Designing an antibody Fv against a HicA family toxin

This site on a bacterial HicA family toxin, from a type II toxin-antitoxin system, poses a mixed chemical problem. It consists mostly of loops, where arginines, histidines and acidic residues lie among prolines and exposed backbone. A binder has to cover the nonpolar patches while offering partners to the polar groups it takes out of water.

Target sequence: MARKFTDRSGRSWIVEREHGRHELVFRPAAGSPGDEQVAPLPTSAHTQDPYELSDGELQRMLERARPRYKKPKGPPPF

Starting antibody Fv: VH: EVQLQQSGPELVKPGASVKISCKASGYSSTGSYINWMKQSPEKSLEWIGEIFIGTGETTDNQKFKAKATLTVDKSSSTAYMQLKSLTSEDSAVYYCARGAIDYWGQGTSVTVSS VL: DIVLTQSPASLAVSLGQRATISCRASESVTSSGHDYVQWYQQKPGQPPKVLIYAGDNLASGVPARFSGSGSGTDFSLNIHPVEEDDIAMYFCQQSDDAPFTFGGGTKLEIK

Modelled complex:
Amino acid sequence: MARKFTDRSGRSWIVEREHGRHELVFRPAAGSPGDEQVAPLPTSAHTQDPYELSDGELQRMLERARPRYKKPKGPPPF
Amino acid sequence: EVQLQQSGPELVKPGASVKISCKASGYSSTGSYINWMKQSPEKSLEWIGEIFIGTGETTDNQKFKAKATLTVDKSSSTAYMQLKSLTSEDSAVYYCARGAIDYWGQGTSVTVSS
Amino acid sequence: DIVLTQSPASLAVSLGQRATISCRASESVTSSGHDYVQWYQQKPGQPPKVLIYAGDNLASGVPARFSGSGSGTDFSLNIHPVEEDDIAMYFCQQSDDAPFTFGGGTKLEIK
Repeated sequence: MARKFTDRSGRSWIVEREHGRHELVFRPAAGSPGDEQVAPLPTSAHTQDPYELSDGELQRMLERARPRYKKPKGPPPF
Repeated sequence: EVQLQQSGPELVKPGASVKISCKASGYSSTGSYINWMKQSPEKSLEWIGEIFIGTGETTDNQKFKAKATLTVDKSSSTAYMQLKSLTSEDSAVYYCARGAIDYWGQGTSVTVSS
Repeated sequence: DIVLTQSPASLAVSLGQRATISCRASESVTSSGHDYVQWYQQKPGQPPKVLIYAGDNLASGVPARFSGSGSGTDFSLNIHPVEEDDIAMYFCQQSDDAPFTFGGGTKLEIK
């Protein structure tokens, strides 16, 4: 399920749980610039269901999140 | 206090079906997931699948698709796993776990005897 | 499916020493700069309990003598110093690509 979240800087995000990988995806809300950010699950929070995380926990996860992209690969062989 | 209370031990005959329950309490479970795992004495833990309590949508391990059916009763915050066409290879302890497999129920022993 | 191979299968360690458990994945479980590996402890007659998440993060309430390390395909769980309470089975688990999979387990005993 999607959850709306406004970070400390005032940026709006749509937060969803991924199914093929245990992670949260932070998508910039409509009109917001930037890339999707991802953070792994579980977390250290008492409530470790990602949908039930507090805004404070989401802010902390977002601060550790990284751009969502295909796995980095080394330079081509040779 | 968070609790995942599983149904009690099952002793059943080959060819039968069983339905294991996992009742979530002590947190807001309608926005949460339940994962199911199998643990047999000779094998490591195996992930069976997960279900979202709020909608009943599942992600299933293809290996268990013909064996296990995951369902939910969201009004009681109870997830179910039905195992069908039981054989001795299905004898195991079955666990539910919430979220991204961070808190586990106590386990349900299933023994299939001839 | 990503296969996780744990070694050793069993290990006996004196109190106060270091125990190291290895987990090797058949494919990388690192995505977007994150390691999607958990470590679980299971004592006899009990369900598993999460110790480490995301490769090296200590779960809430877990003593600091447990630590995780590694990246890509090679991961380790360290216990230092080993205490009597640490007698258990230990499992690694990957959450990078469904179906999620577990290592075969490592039994820790006190010598």

Binder residues are marked HC or LC for the heavy or light chain, and unmarked residues belong to the target. Numbering runs sequentially along each chain and follows no antibody scheme. All structures here are predicted by computer, and each effect is calculated from the modelled interface rather than measured. Each step is compared with the parent sequence, the best design up to that point.

Step 1 makes the replacement HC T59Y in CDR-H2, where the threonine only grazes target H19. The change is predicted to strengthen binding and enters the parent sequence. The tyrosine lies against H19 and G20, and HC E50 gains a hydrogen bond to H19. The ring probably spans a gap that threonine is too short to fill.

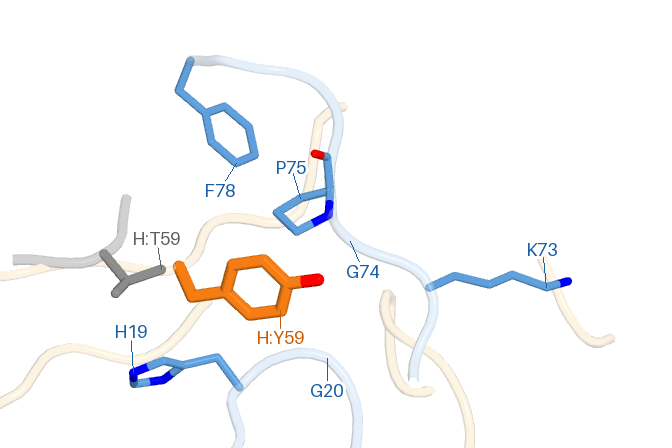
HC T59Y near target H19, G20, G74 and P75, with the old side chain gray, the new one orange and target residues blue. Throughout, dashed lines are the polar contacts of just the one model drawn; the text counts only contacts that most of the models share.

Step 2 tries LC Y53W, at a framework tyrosine resting on target P42, T43 and S44. Predicted binding is about the same, and the parent keeps its tyrosine. Tryptophan covers P42 and T43 but not S44, so the larger ring seems to add no useful surface.

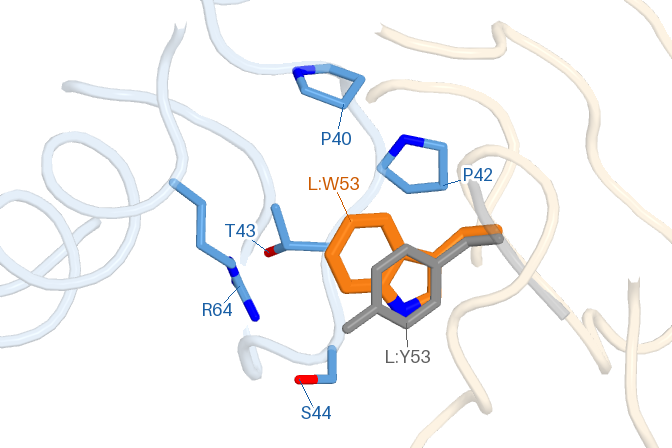
LC Y53W beside target P42, T43 and S44.

Step 3 combines HC S29H/G99L. The CDR-H1 serine brushes target E52, and the CDR-H3 glycine hydrogen bonds to R17 through its backbone. Together the replacements are predicted to weaken binding. Histidine stays at the fringe of E52, while leucine contacts R17, L41 and Q48 without the backbone bond. Losing that bond may be the cost, though neither replacement is tested alone.

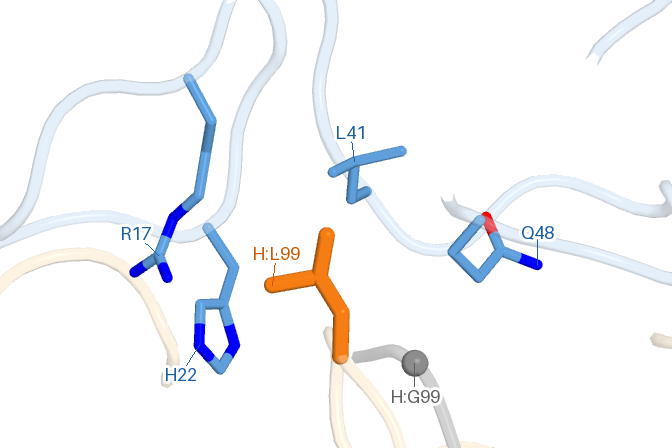
HC G99L among target R17, H22, L41 and Q48.

In step 4, LC Y36W replaces a CDR-L1 tyrosine that sits against target R21, E23 and P40 and hydrogen bonds to E23. This is predicted to weaken binding greatly, and no reliable model of the complex emerges. Tryptophan lacks the hydroxyl that meets the carboxylate, and it may also be too wide for the space.

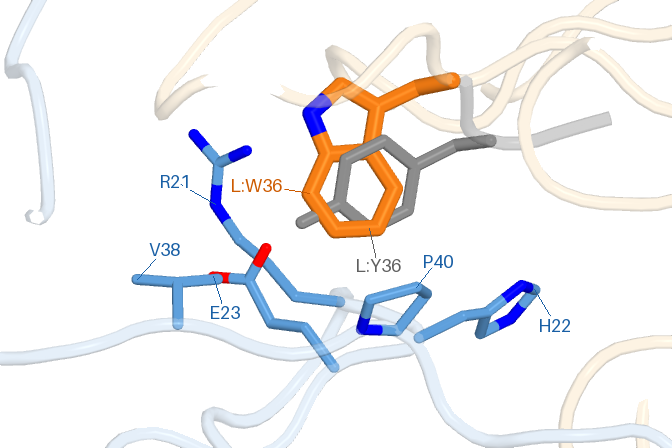
LC Y36W with target R21, E23 and P40.

Step 5 is LC S95A in CDR-L3, where serine touches target H22 and shares a backbone-to-backbone hydrogen bond with it. Small as it is, the replacement is predicted to weaken binding sharply. Alanine keeps those contacts, but the binder shifts, losing the HC G99 bond to R17 and the contacts of LC Q38 with P42 and LC Y53 with S44. The hydroxyl may help hold the binder's loops in place, since its own target contacts do not explain the result.

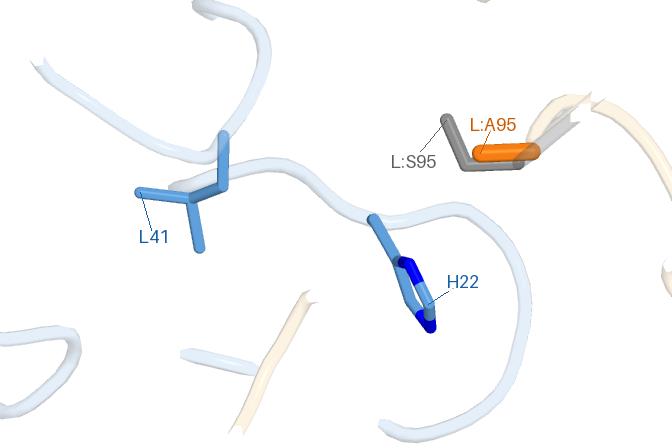
LC S95A next to target H22 and L41.

Step 6 pairs HC R98Q/LC Q38R. The CDR-H3 arginine lightly touches target H46 and Q48, and the CDR-L1 glutamine rests on P42. Binding is predicted to weaken severely. Both new side chains make only glancing contact, and in the shifted complex HC A100 leaves L41 and P42 while HC G99 loses its bond to R17. A long, charged arginine may fit poorly beside P42, but the two effects cannot be separated.

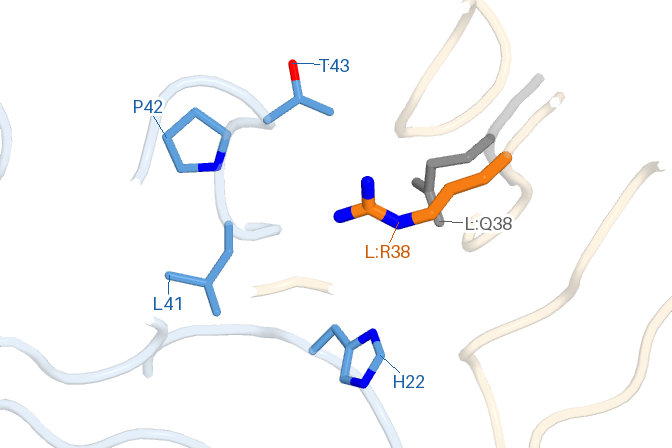
LC Q38R near target H22, L41, P42 and T43.

Step 7 introduces HC A100K in CDR-H3, where alanine nestles against target H22, L41 and P42. The prediction is much weaker binding, with no dependable placement of the binder. A space that suits a methyl group probably cannot hold lysine or solvate its charge.

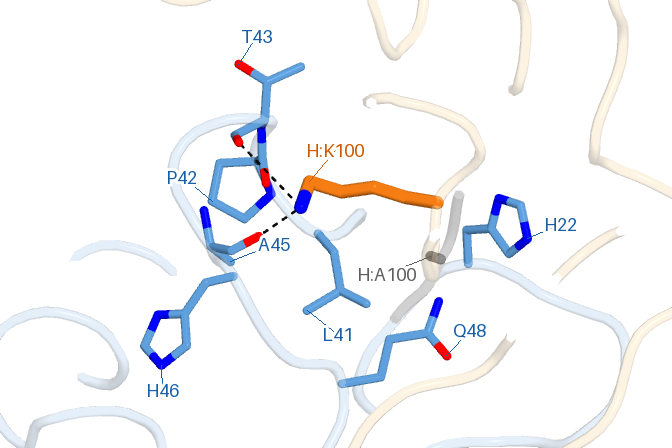
HC A100K among target H22, L41 and P42.

Step 8, HC Y33K, changes a CDR-H1 tyrosine that contacts target R17, H19 and D49. It too is predicted to weaken binding greatly, and the bound arrangement is uncertain. Lysine removes a flat surface for arginine and histidine to lie against, and its charge may repel R17.

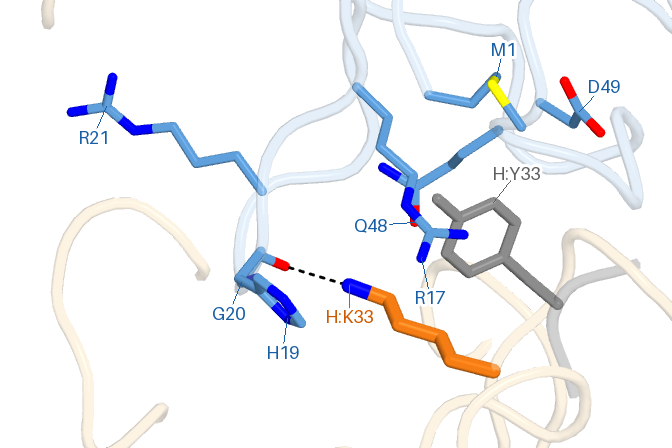
HC Y33K near target R17, H19 and D49.

Step 9 makes LC H34I/Q38L in CDR-L1. The histidine hydrogen bonds to the backbone of target V38 and touches V38, P40 and R66, while the glutamine meets P42. A large weakening of binding is predicted, and the new contacts cannot be assigned with confidence. Neither aliphatic side chain can hydrogen bond, which is a plausible cause, although either replacement could dominate.

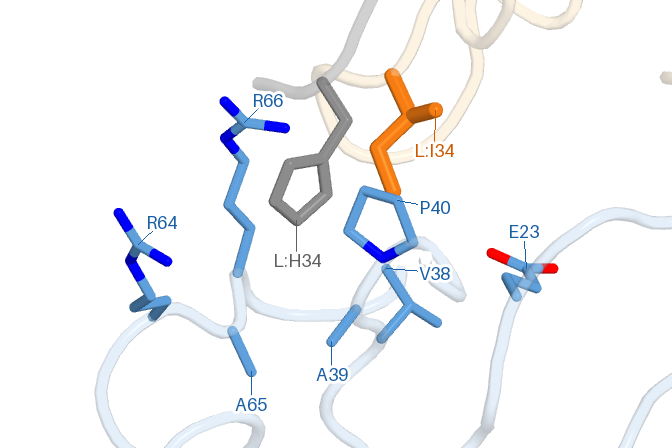
LC H34I beside target V38, P40 and R66.

Step 10 joins HC G99T/LC Y53H, changing the glycine bonded to target R17 and the tyrosine over P42, T43 and S44. The pair is predicted to weaken binding. Threonine touches Q48 and its backbone bonds to H22 instead, while histidine retains only T43. The binder moves, and new hydrogen bonds to E52 and A45 apparently fail to make up for HC A100 parting from H22, L41 and P42.

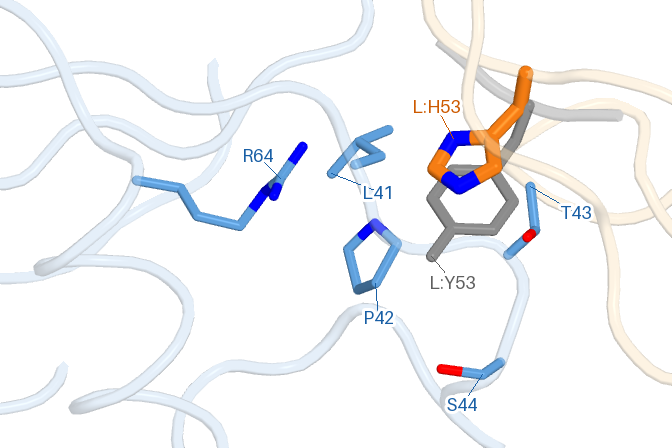
LC Y53H with target P42, T43 and S44.

Step 11 tests LC Y53L alone, at the same tyrosine covering target P42, T43 and S44. Leucine is predicted to weaken binding drastically and yields no trustworthy bound structure. Given that tryptophan is tolerated, this stretch seems to prefer a broad aromatic face to a branched hydrophobic group.

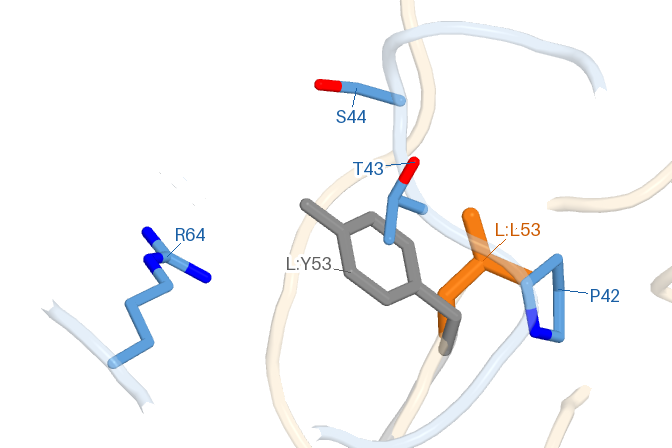
LC Y53L laid onto the parent's pose, near target P42, T43 and S44.

Step 12 makes HC Y33F/F52D. The tyrosine contacts target R17, H19 and D49, and the CDR-H2 phenylalanine leans on M1. The combination is predicted to strengthen binding, and both replacements join HC T59Y in the parent sequence. HC F33 lies against R17, E18 and H19, while HC D52 only skims H19. HC E50 and HC E57 close in on H19, and HC Y59 bonds to the G74 backbone, though HC E50 loses its salt bridge to R17. A closer fit around H19 may explain the gain, which belongs to the pair as a whole.

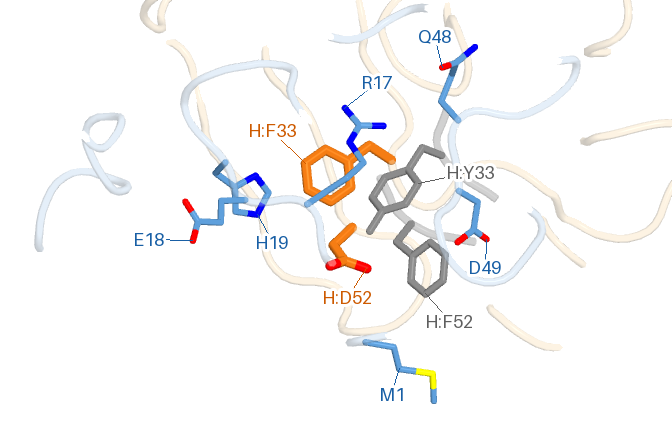
HC Y33F/F52D near target M1, R17, E18 and H19.

Step 13 places HC S32R in CDR-H1, where serine makes faint contact with target R17, D49 and P50. Predicted binding weakens. Arginine reaches M1 and D49, and the HC E50 salt bridge to R17 returns, but HC E57 leaves H19 and HC Y59 leaves G74. The added bulk appears to undo part of the preceding rearrangement.

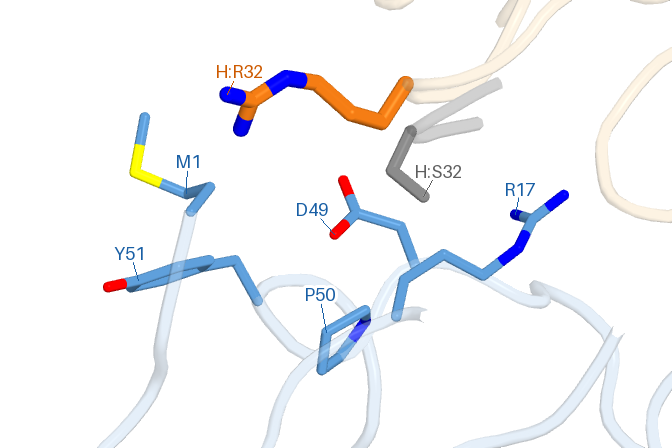
HC S32R with target M1, R17, D49 and P50.

Step 14 is HC T58V/Y59S in CDR-H2. The threonine is marginal to target H19 and P75, whereas the tyrosine now spans H19, G20, G74, P75 and P76 and bonds to the G74 backbone. These replacements are predicted to weaken binding greatly. Serine reaches only H19, LC A98 loses its hold on G20, and LC D97 loses a salt bridge to K73. Removing the ring is the likelier cause, in line with step 1, though valine may contribute.

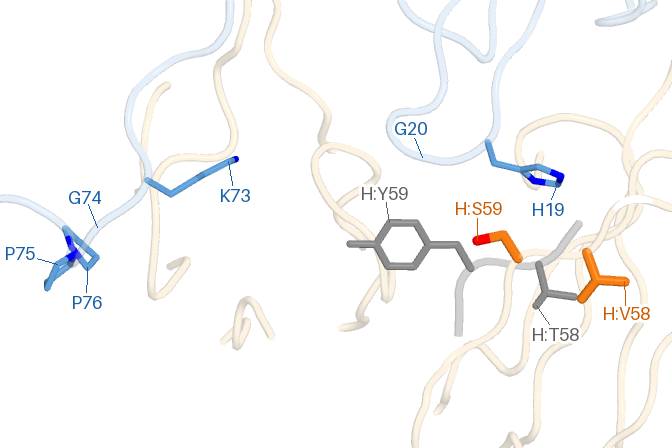
HC T58V/Y59S beside target H19, G20, G74, P75 and P76.

In step 15, LC S32M replaces a CDR-L1 serine that touches target Y69, hydrogen bonds to its backbone, and uses its own backbone to bond to R66. The change is predicted to weaken binding. Methionine spreads over R21, V38, R68 and Y69 and has a backbone bond to Y69, but the R66 bond disappears and HC Y59 separates from G74 and P75. The extra local surface probably does not repay those losses.

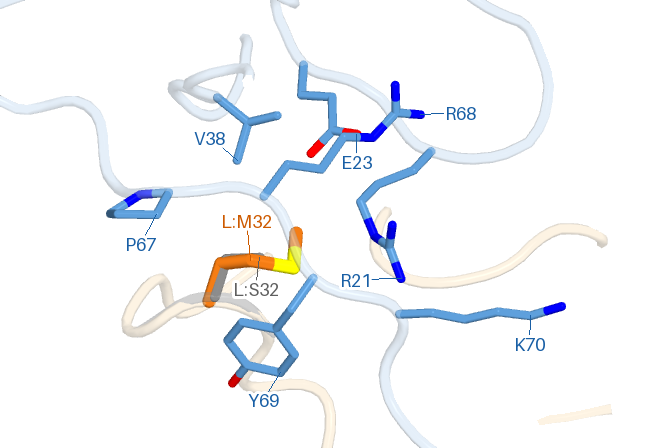
LC S32M among target R21, V38, R68 and Y69.

Step 16 tries HC T30N/D52W. The CDR-H1 threonine just reaches target D49 and E52, and the aspartate grazes H19. Here too, binding is predicted to weaken. Asparagine finds no lasting contact, and tryptophan settles on R17. HC E50 regains its salt bridge to R17 but loses its bond to H19, and HC F33 leaves E18 and H19. A large ring at HC position 52 may disturb the fit around H19, although its effect is not isolated.

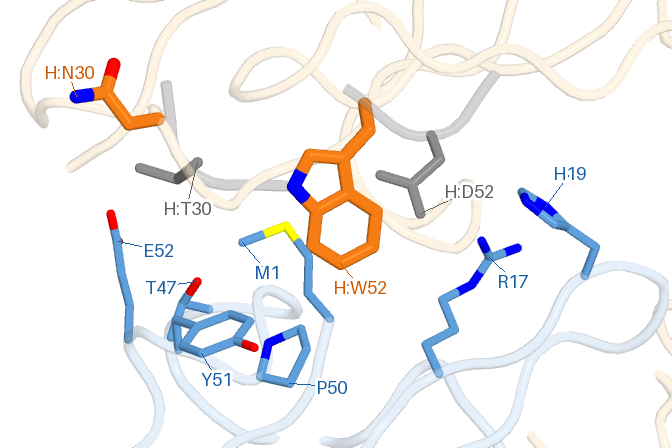
HC T30N/D52W near target R17, H19 and E52.

Step 17 combines LC G33E/D96W. The CDR-L1 glycine lies at the edge of target R66, and the CDR-L3 aspartate holds R21 by a salt bridge and a backbone hydrogen bond. The pair is predicted to weaken binding sharply. Glutamate forms a salt bridge with R66, while tryptophan rests on R21 and keeps the backbone bond without the charge pairing. HC Y59 again loses G74 and P75. The new salt bridge seems unable to offset these losses.

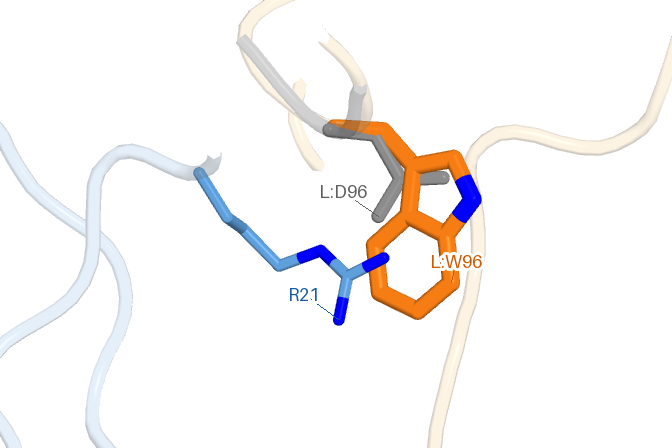
LC D96W next to target R21.

The best design overall comes from step 12 and carries HC Y33F/F52D/T59Y. It is predicted to bind far more strongly than the starting Fv, with moderate confidence in the modelled interface.

Final sequence: VH: EVQLQQSGPELVKPGASVKISCKASGYSSTGSFINWMKQSPEKSLEWIGEIDIGTGETYDNQKFKAKATLTVDKSSSTAYMQLKSLTSEDSAVYYCARGAIDYWGQGTSVTVSS VL: DIVLTQSPASLAVSLGQRATISCRASESVTSSGHDYVQWYQQKPGQPPKVLIYAGDNLASGVPARFSGSGSGTDFSLNIHPVEEDDIAMYFCQQSDDAPFTFGGGTKLEIK

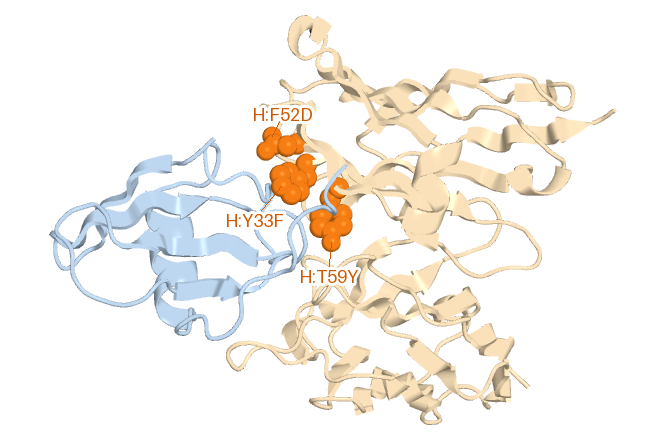
The whole final complex, with the target pale blue, the binder pale orange and the HC Y33F/F52D/T59Y side chains as orange spheres.

For this target, the predictions favor aromatic rings laid against its loops: tyrosine at HC 59 to link H19 and G20 with G74 through P76, phenylalanine at HC 33 against R17 through H19, and tyrosine or tryptophan at LC 53 over P42 and T43. The advantage of HC F33 is seen only together with HC D52. Near H22, L41 and P42, they favor the small residues HC A100 and LC S95, and probably HC G99.

They also favor keeping polar partners in place, notably LC Y36 for E23 and LC S32 for R66 and Y69. The same appears true of LC H34 at the V38 backbone, LC Q38 beside P42 and LC D96 opposite R21, although that evidence comes from paired replacements. The changes to avoid are long positive side chains at HC 32, 33 or 100, loss of the ring at LC 53 or HC 59, and added bulk that gains local contact at the expense of existing hydrogen bonds or the fit around H19 and G74.